# Editing a nanobody against a bacterial EndoU nuclease

The target, an EndoU nuclease family protein from Anoxybacillus amylolyticus (possibly a single domain): MFPKHMGEGEIKNLIMESVEKGKIRTKHPDGTMEYVYNPNKYGISEMITVVSKDGIIRTSYPIKGSSAVTKK

The starting binder, a 126-residue nanobody numbered sequentially along its chain: QVQLVESGGGLVQAGDSLRLSCAASGRTLFIIAMAWFRQAPGKEREFVAAIRWSGGRTYYADSVRGRFTISKDNAKNTVNLRMNSLKSEDTAIYYCAAMLPGFEINVYDEDDYNYWGQGTQVTVSS

Predicted complex (target, then binder):
Amino acid sequence: MFPKHMGEGEIKNLIMESVEKGKIRTKHPDGTMEYVYNPNKYGISEMITVVSKDGIIRTSYPIKGSSAVTKK
Amino acid sequence: QVQLVESGGGLVQAGDSLRLSCAASGRTLFIIAMAWFRQAPGKEREFVAAIRWSGGRTYYADSVRGRFTISKDNAKNTVNLRMNSLKSEDTAIYYCAAMLPGFEINVYDEDDYNYWGQGTQVTVSS
């Protein structure tokens, strides 16, 4: 769940950033890809974005940084 | 950061053939489609052809169908556009574009493409 202070546009932009700048950590047998990205902003230090084999973003969510502060 | 480099443009006569090439390079990326767009003097940029990386499905503007062929090289992240039976109205700057994953995918919509080349001029004289 993304922080409540983020607007819908900010969330979408961050998710697109995670695909562009993140790393594919897991490739599943059905072709689904999991991107891991460290934005270090909005209180998020690490996030996951799941992409189908056809390139459609299925879901995205923070996994670290509930109370984290951007380090720089 | 994806860099797209077009090559193969030039001056040709009507009826000639020409082959454009576009190579994507840069950091790790997952490209789901690549396309060619073109812009003639005084006109808006228009879709020419696209190819989906998964499955290799191709898409063409009506004005080029049957004359142009788009193809890809998976190993090199490269697309080619073979243009046969060229006409003076094909004169334009041809741009290569690449699409990353997205929420919705429309290969015809230039706004869905994330990276663009600088373009290569194709001039077809009578």

The site combined the target's helical residues from K12 to K21, neighbouring strands bearing I24, M33, Y35 and V51, and a loop from K53 to I57. The binder's CDR3 lay against the helix and loop, with CDR1 and CDR2 alongside. Each mutant was compared with the parent sequence, meaning the best design so far. Every structure, gain, loss and tie below was computed, not measured.

## 1. G102R

G102, in CDR3, formed backbone-to-backbone hydrogen bonds with the target's G55 and I57. Once G102R was adopted, the binder was predicted to bind far more loosely, and the parent sequence stayed. No reliable pose emerged, so contacts could not explain the loss.

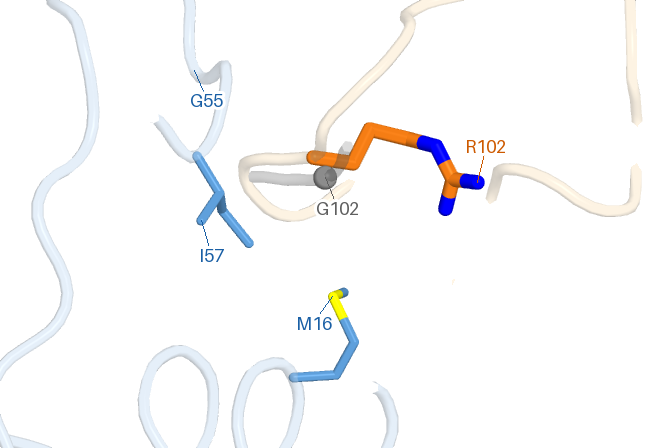
G102R laid onto the earlier design's pose near M16, G55 and I57, with the old side chain gray, the new one orange and target residues blue. Dashes in these pictures mark polar contacts in a single prediction; the text follows the consensus of the predictions, so the two can differ.

## 2. F30K

F30, in CDR1, rested on the target's M33. With F30K, the predicted hold on the target tightened, and this mutant became the parent sequence. K30 hydrogen-bonded to the backbone of target V19, E20 and G22 and lay against Y35, while binder R27 gained a bond to the backbone of target K21. Carbonyls left exposed at a helix end suit a positive amine, which probably explains the gain.

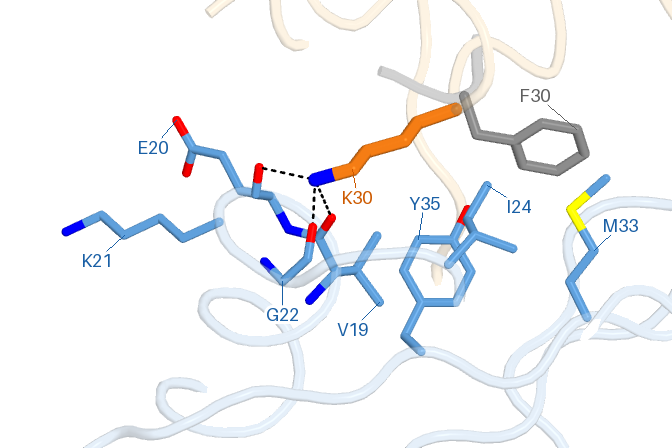
F30K among target V19, E20, G22, M33 and Y35.

## 3. I105M

I105, in CDR3, leaned on the target's G55 and I56. In the I105M variant, predicted recognition was poorer than in the parent sequence, and the edit was dropped. Methionine touched the same residues, so the contacts gave no reason; its greater flexibility may have been a cost.

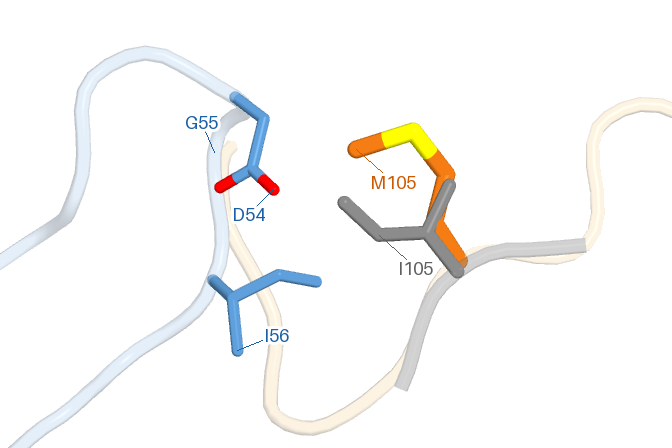
I105M beside target D54, G55 and I56.

## 4. S54N

S54, in CDR2, only grazed the target's K53. The S54N mutant was predicted to bind about as before and was not kept. Asparagine reached the backbone of K53 with a hydrogen bond, which perhaps merely replaced one to water.

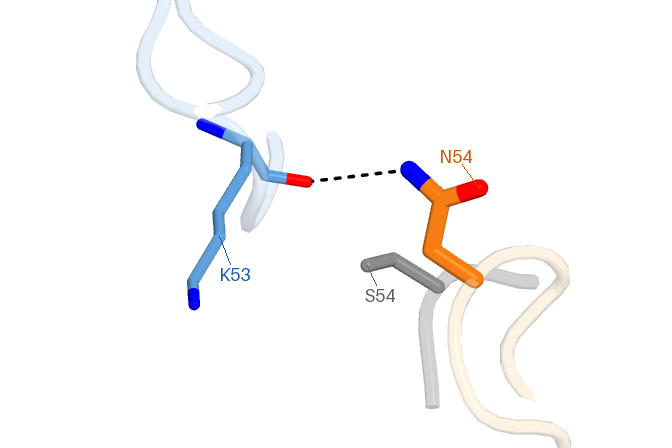
S54N beside target K53.

## 5. P101Y

P101, in CDR3, nestled against the target's V19, V51 and G55. With P101Y, the modelled hold loosened, so proline stayed. Tyrosine lay on target M16, V19 and E20 instead. Binder I32 gained contact with target D54 and binder R27 switched from target K21 to E20, but K30 lost its bonds to target V19 and E20. The large ring seemingly did not fit proline's niche and disturbed the neighbours.

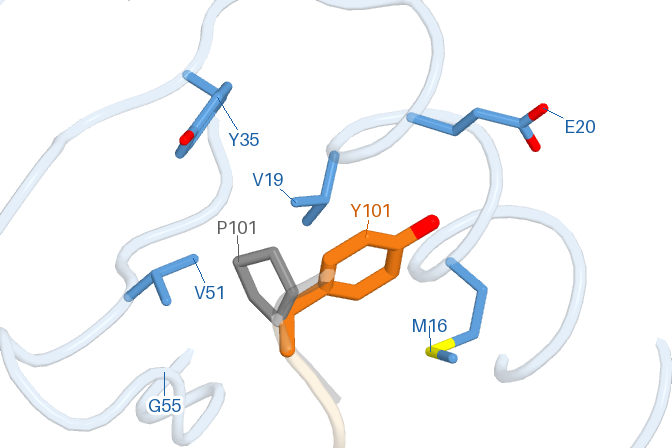
P101Y among target M16, V19, E20, V51 and G55.

## 6. K30D

K30 bonded to the backbone of target V19, E20 and G22 and rested on Y35. In the K30D variant, predicted recognition was far poorer, and lysine was retained. The model found no dependable pose. Aspartate is short and negative, and presumably could not serve carbonyls that need a hydrogen-bond donor.

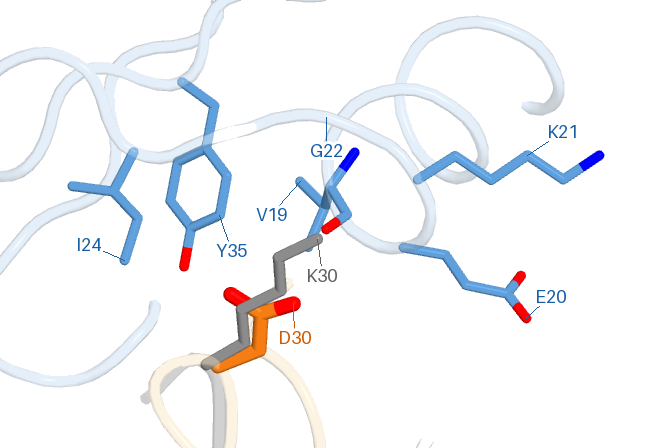
K30D laid onto the earlier design's pose near target V19, E20, G22 and Y35.

## 7. D111G

D111, in CDR3, had no lasting contact with the target. With D111G in place, the binder was expected to bind much as before, and the parent sequence stood. Glycine made no steady contact either. Binder R27 lost its bond to target K21, suggesting that this bond mattered little.

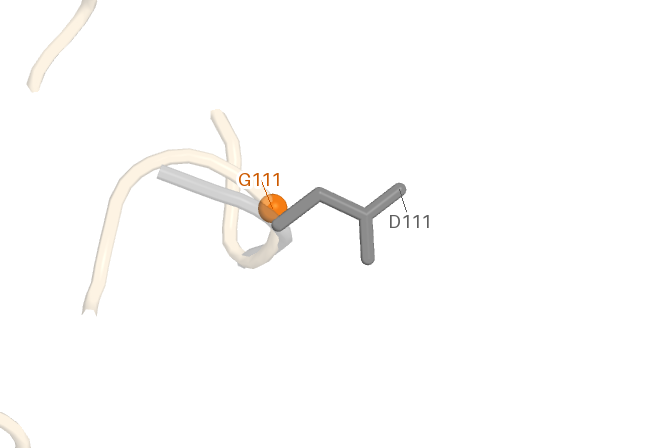
D111G, with no target residue near enough to draw.

## 8. F103L

F103, in CDR3, covered the target's K12, I15, M16 and I57. With F103L, the predicted hold loosened, and the edit was discarded. Leucine kept K12 and I57 but lost I15 and M16, and binder R27 again let go of target K21. Leucine was probably too small to span this largely hydrophobic patch.

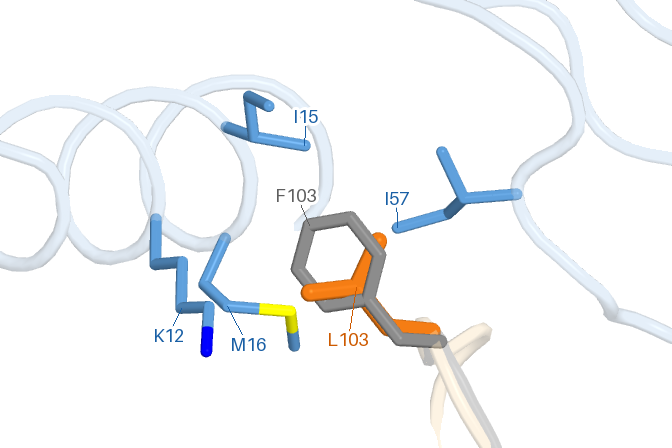
F103L against target K12, I15, M16 and I57.

## 9. P101I

P101 sat against the target's V19, V51 and G55. In the P101I variant, modelled recognition was far poorer, so the parent sequence remained. No pose could be trusted. Hydrophobicity alone apparently did not suffice, perhaps because proline's compact ring also set the shape of CDR3.

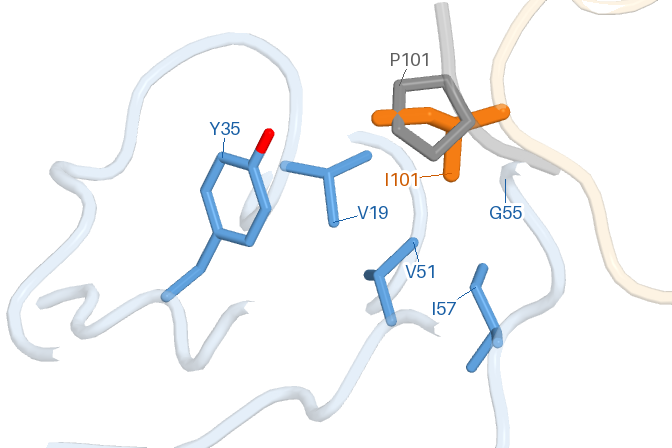
P101I near target V19, Y35, V51, G55 and I57.

## 10. G102R

G102 paired with the backbone of target G55 and I57, now in a parent sequence carrying K30. Once G102R was adopted, the binder was predicted to bind more tightly, and this became the parent sequence. Arginine kept the backbone bonds, while binder P101 lost contact with target G55, so the contacts did not explain the gain. Only F30K separated this mutant from mutant 1. K30 may have anchored the binder enough to accommodate arginine, though variability in the predictions could also have contributed.

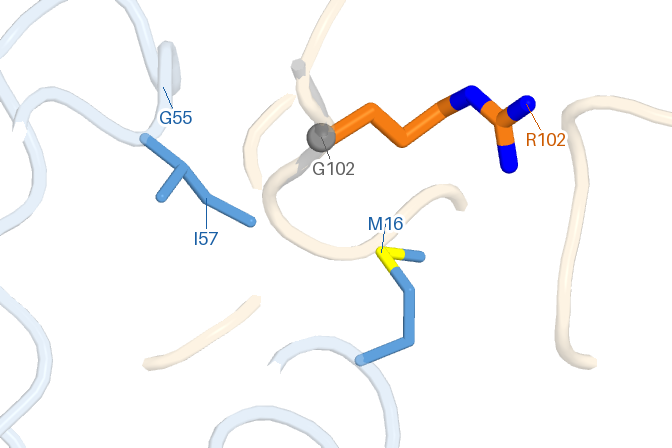
G102R beside target M16, G55 and I57.

## 11. S54N

S54 now brushed the target's K53 and D54. With S54N, the predicted hold was essentially unchanged, and serine stayed. Asparagine lay against K53 and hydrogen-bonded to D54. As in mutant 4, an added polar contact here seemed to earn little.

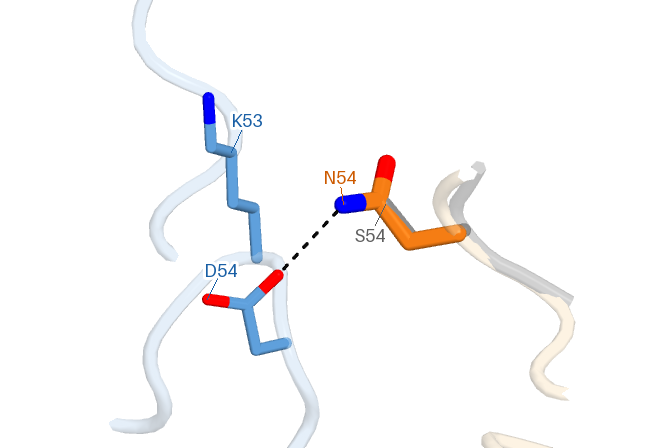
S54N beside target K53 and D54.

## 12. P101S

P101 now touched the target's V19 and V51. In the P101S variant, predicted recognition was poorer, and the edit was not carried forward. Serine kept those contacts, added target G55 and hydrogen-bonded to its backbone. Since large, branched and small replacements all fared worse, proline's backbone rigidity was probably what counted.

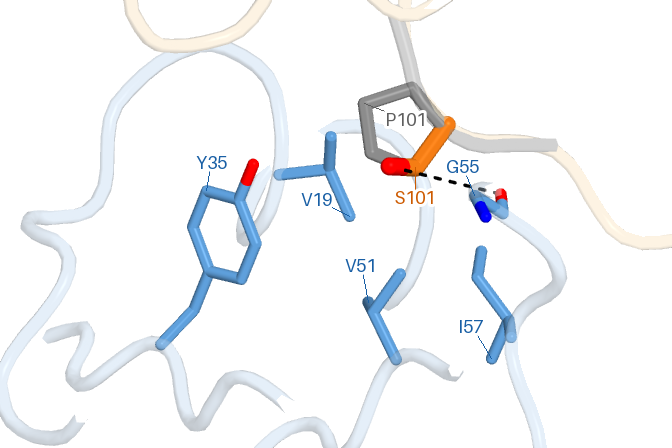
P101S near target V19, V51 and G55.

## 13. F103W

F103 spanned the target's K12, I15, M16 and I57. The F103W mutant was predicted to bind far more loosely and was set aside. Tryptophan lost only K12, which hardly explained so large a drop. Taken with F103L, this suggested a patch fitted to phenylalanine's size and shape.

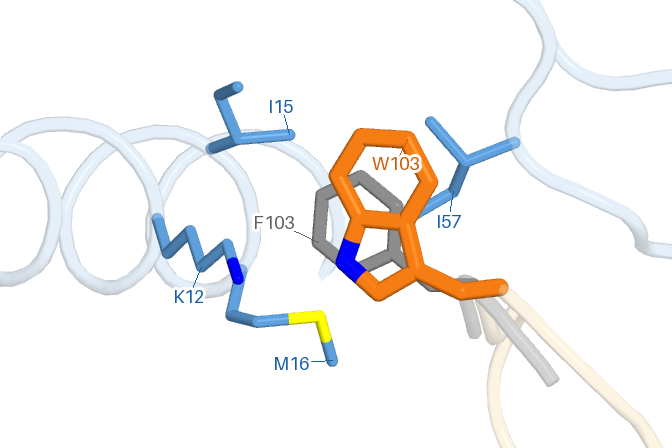
F103W against target K12, I15, M16 and I57.

## 14. L29V

L29, in CDR1, made glancing contact with the target's I24 and M33. With L29V, the computed hold was about the same, so leucine stayed. Valine settled against I24, apparently an even exchange between similar aliphatic side chains.

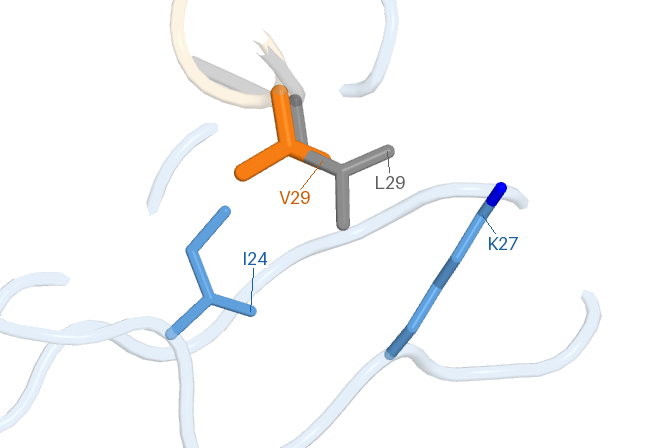
L29V near target I24 and K27.

## 15. R27E

R27, in CDR1, by now only skimmed the target's K23. In the R27E variant, predicted recognition improved, and this mutant became the parent sequence. Glutamate touched target E20, G22 and K23 only lightly, so no specific bond explained the gain. Replacing a positive charge with a negative one near the target's K21 and K23 plausibly eased repulsion.

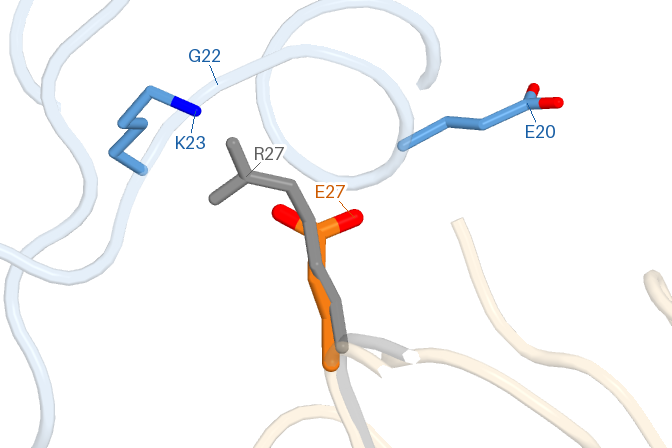
R27E near target E20, G22 and K23.

## 16. R102G

In this parent sequence, R102 lay on the target's M16 and bonded to the backbone of G55 and I57. Once glycine was restored, the binder was predicted to bind more loosely, so arginine stayed. The backbone bonds survived, and binder P101 and I105 gained contact with target G55, but position 102 no longer touched M16. That pointed to a contribution from arginine's side chain, in line with mutant 10.

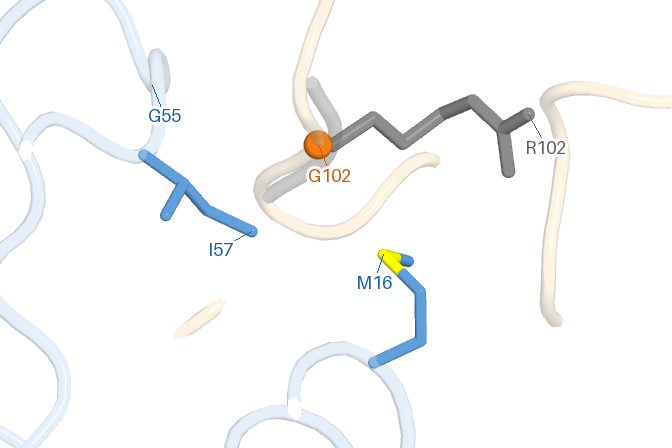
R102G beside target M16, G55 and I57.

## 17. R102E

R102 rested on target M16 while pairing with the backbone of G55 and I57. With R102E, the predicted hold loosened sharply, and the parent sequence stood. No credible pose was obtained. A negative charge may be unwelcome here, perhaps because of the target's nearby E20, although no contact showed this.

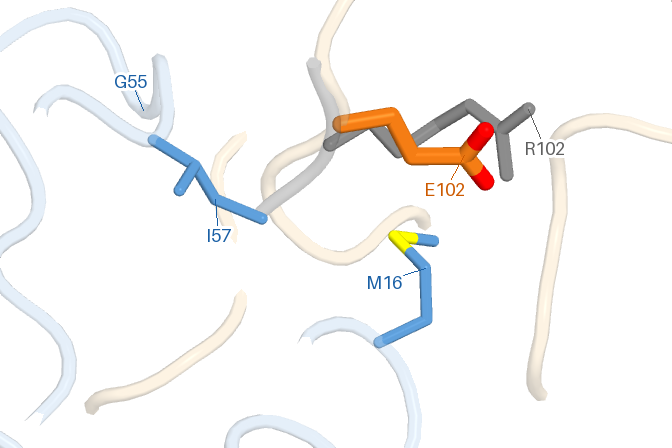
R102E laid onto the earlier design's pose near target M16, G55 and I57.

## 18. L29W

L29 lightly touched the target's I24 and M33. In the L29W variant, modelled recognition was poorer, and the edit was dropped. Tryptophan lay against I24, as valine had, so that contact did not explain the loss. Its bulk may have strained CDR1 next to K30.

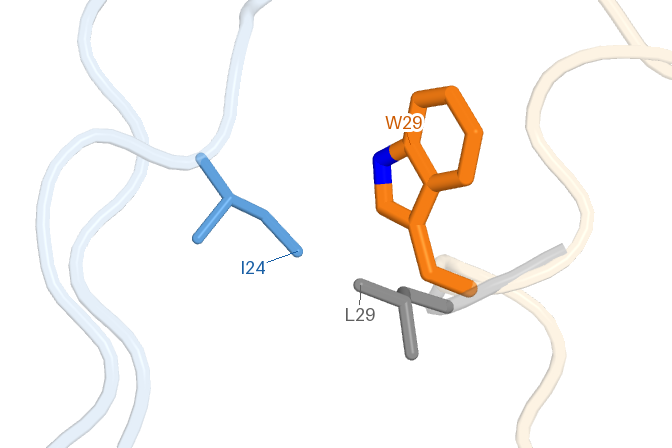
L29W beside target I24.

## 19. R52Y

R52, in CDR2, hydrogen-bonded to the backbone of target D54. The R52Y mutant was predicted to bind more loosely, and arginine was kept. Tyrosine scarcely reached D54. Losing the bond, and a positive charge beside an acidic residue, was the likely cost.

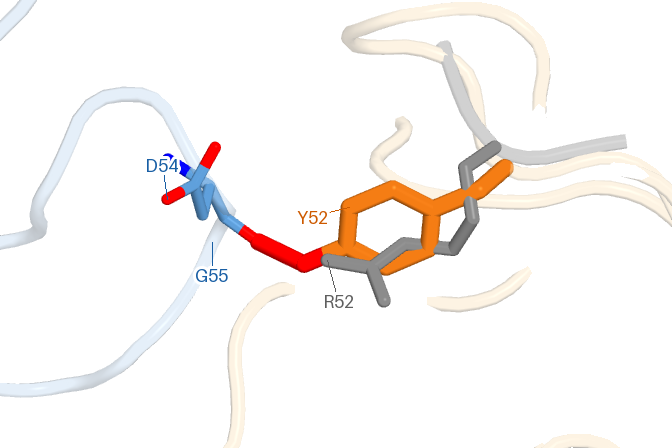
R52Y near target D54 and G55.

## The best design

The best design was mutant 15, carrying R27E, F30K and G102R. It had a confidently modelled interface and was predicted to bind far better than the starting nanobody.

Its sequence: QVQLVESGGGLVQAGDSLRLSCAASGETLKIIAMAWFRQAPGKEREFVAAIRWSGGRTYYADSVRGRFTISKDNAKNTVNLRMNSLKSEDTAIYYCAAMLPRFEINVYDEDDYNYWGQGTQVTVSS

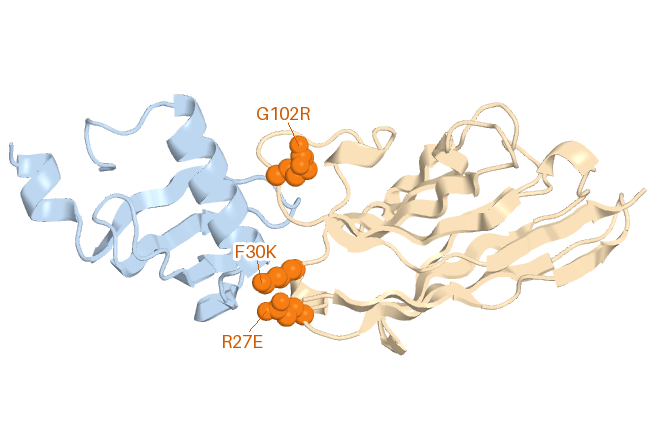
The whole final complex, with the target pale blue, the binder pale orange and side chains that differ from the start as orange spheres.

## What this target wants from a binder

The predictions favored a CDR3 core of rigid P101 against target V19 and V51, a backbone at 102 paired with target G55 and I57, and F103 across target K12, I15, M16 and I57. Arginine, lying on target M16, was preferred at 102, but only with K30 present. That lysine supplied a long, positive donor for the backbone of target V19, E20 and G22.

Around this core, the predictions favored R52 bonding to target D54, branched I105 on target I56, and glutamate over arginine at 27. Binder I32 and L100 touched target G55 and E20 respectively, but were never varied.

They argued against acidic residues at 30 or 102, replacing P101, resizing F103, methionine at 105, and bulky aromatics at 29 or 52. Asparagine at 54, valine at 29 and glycine at 111 made little predicted difference.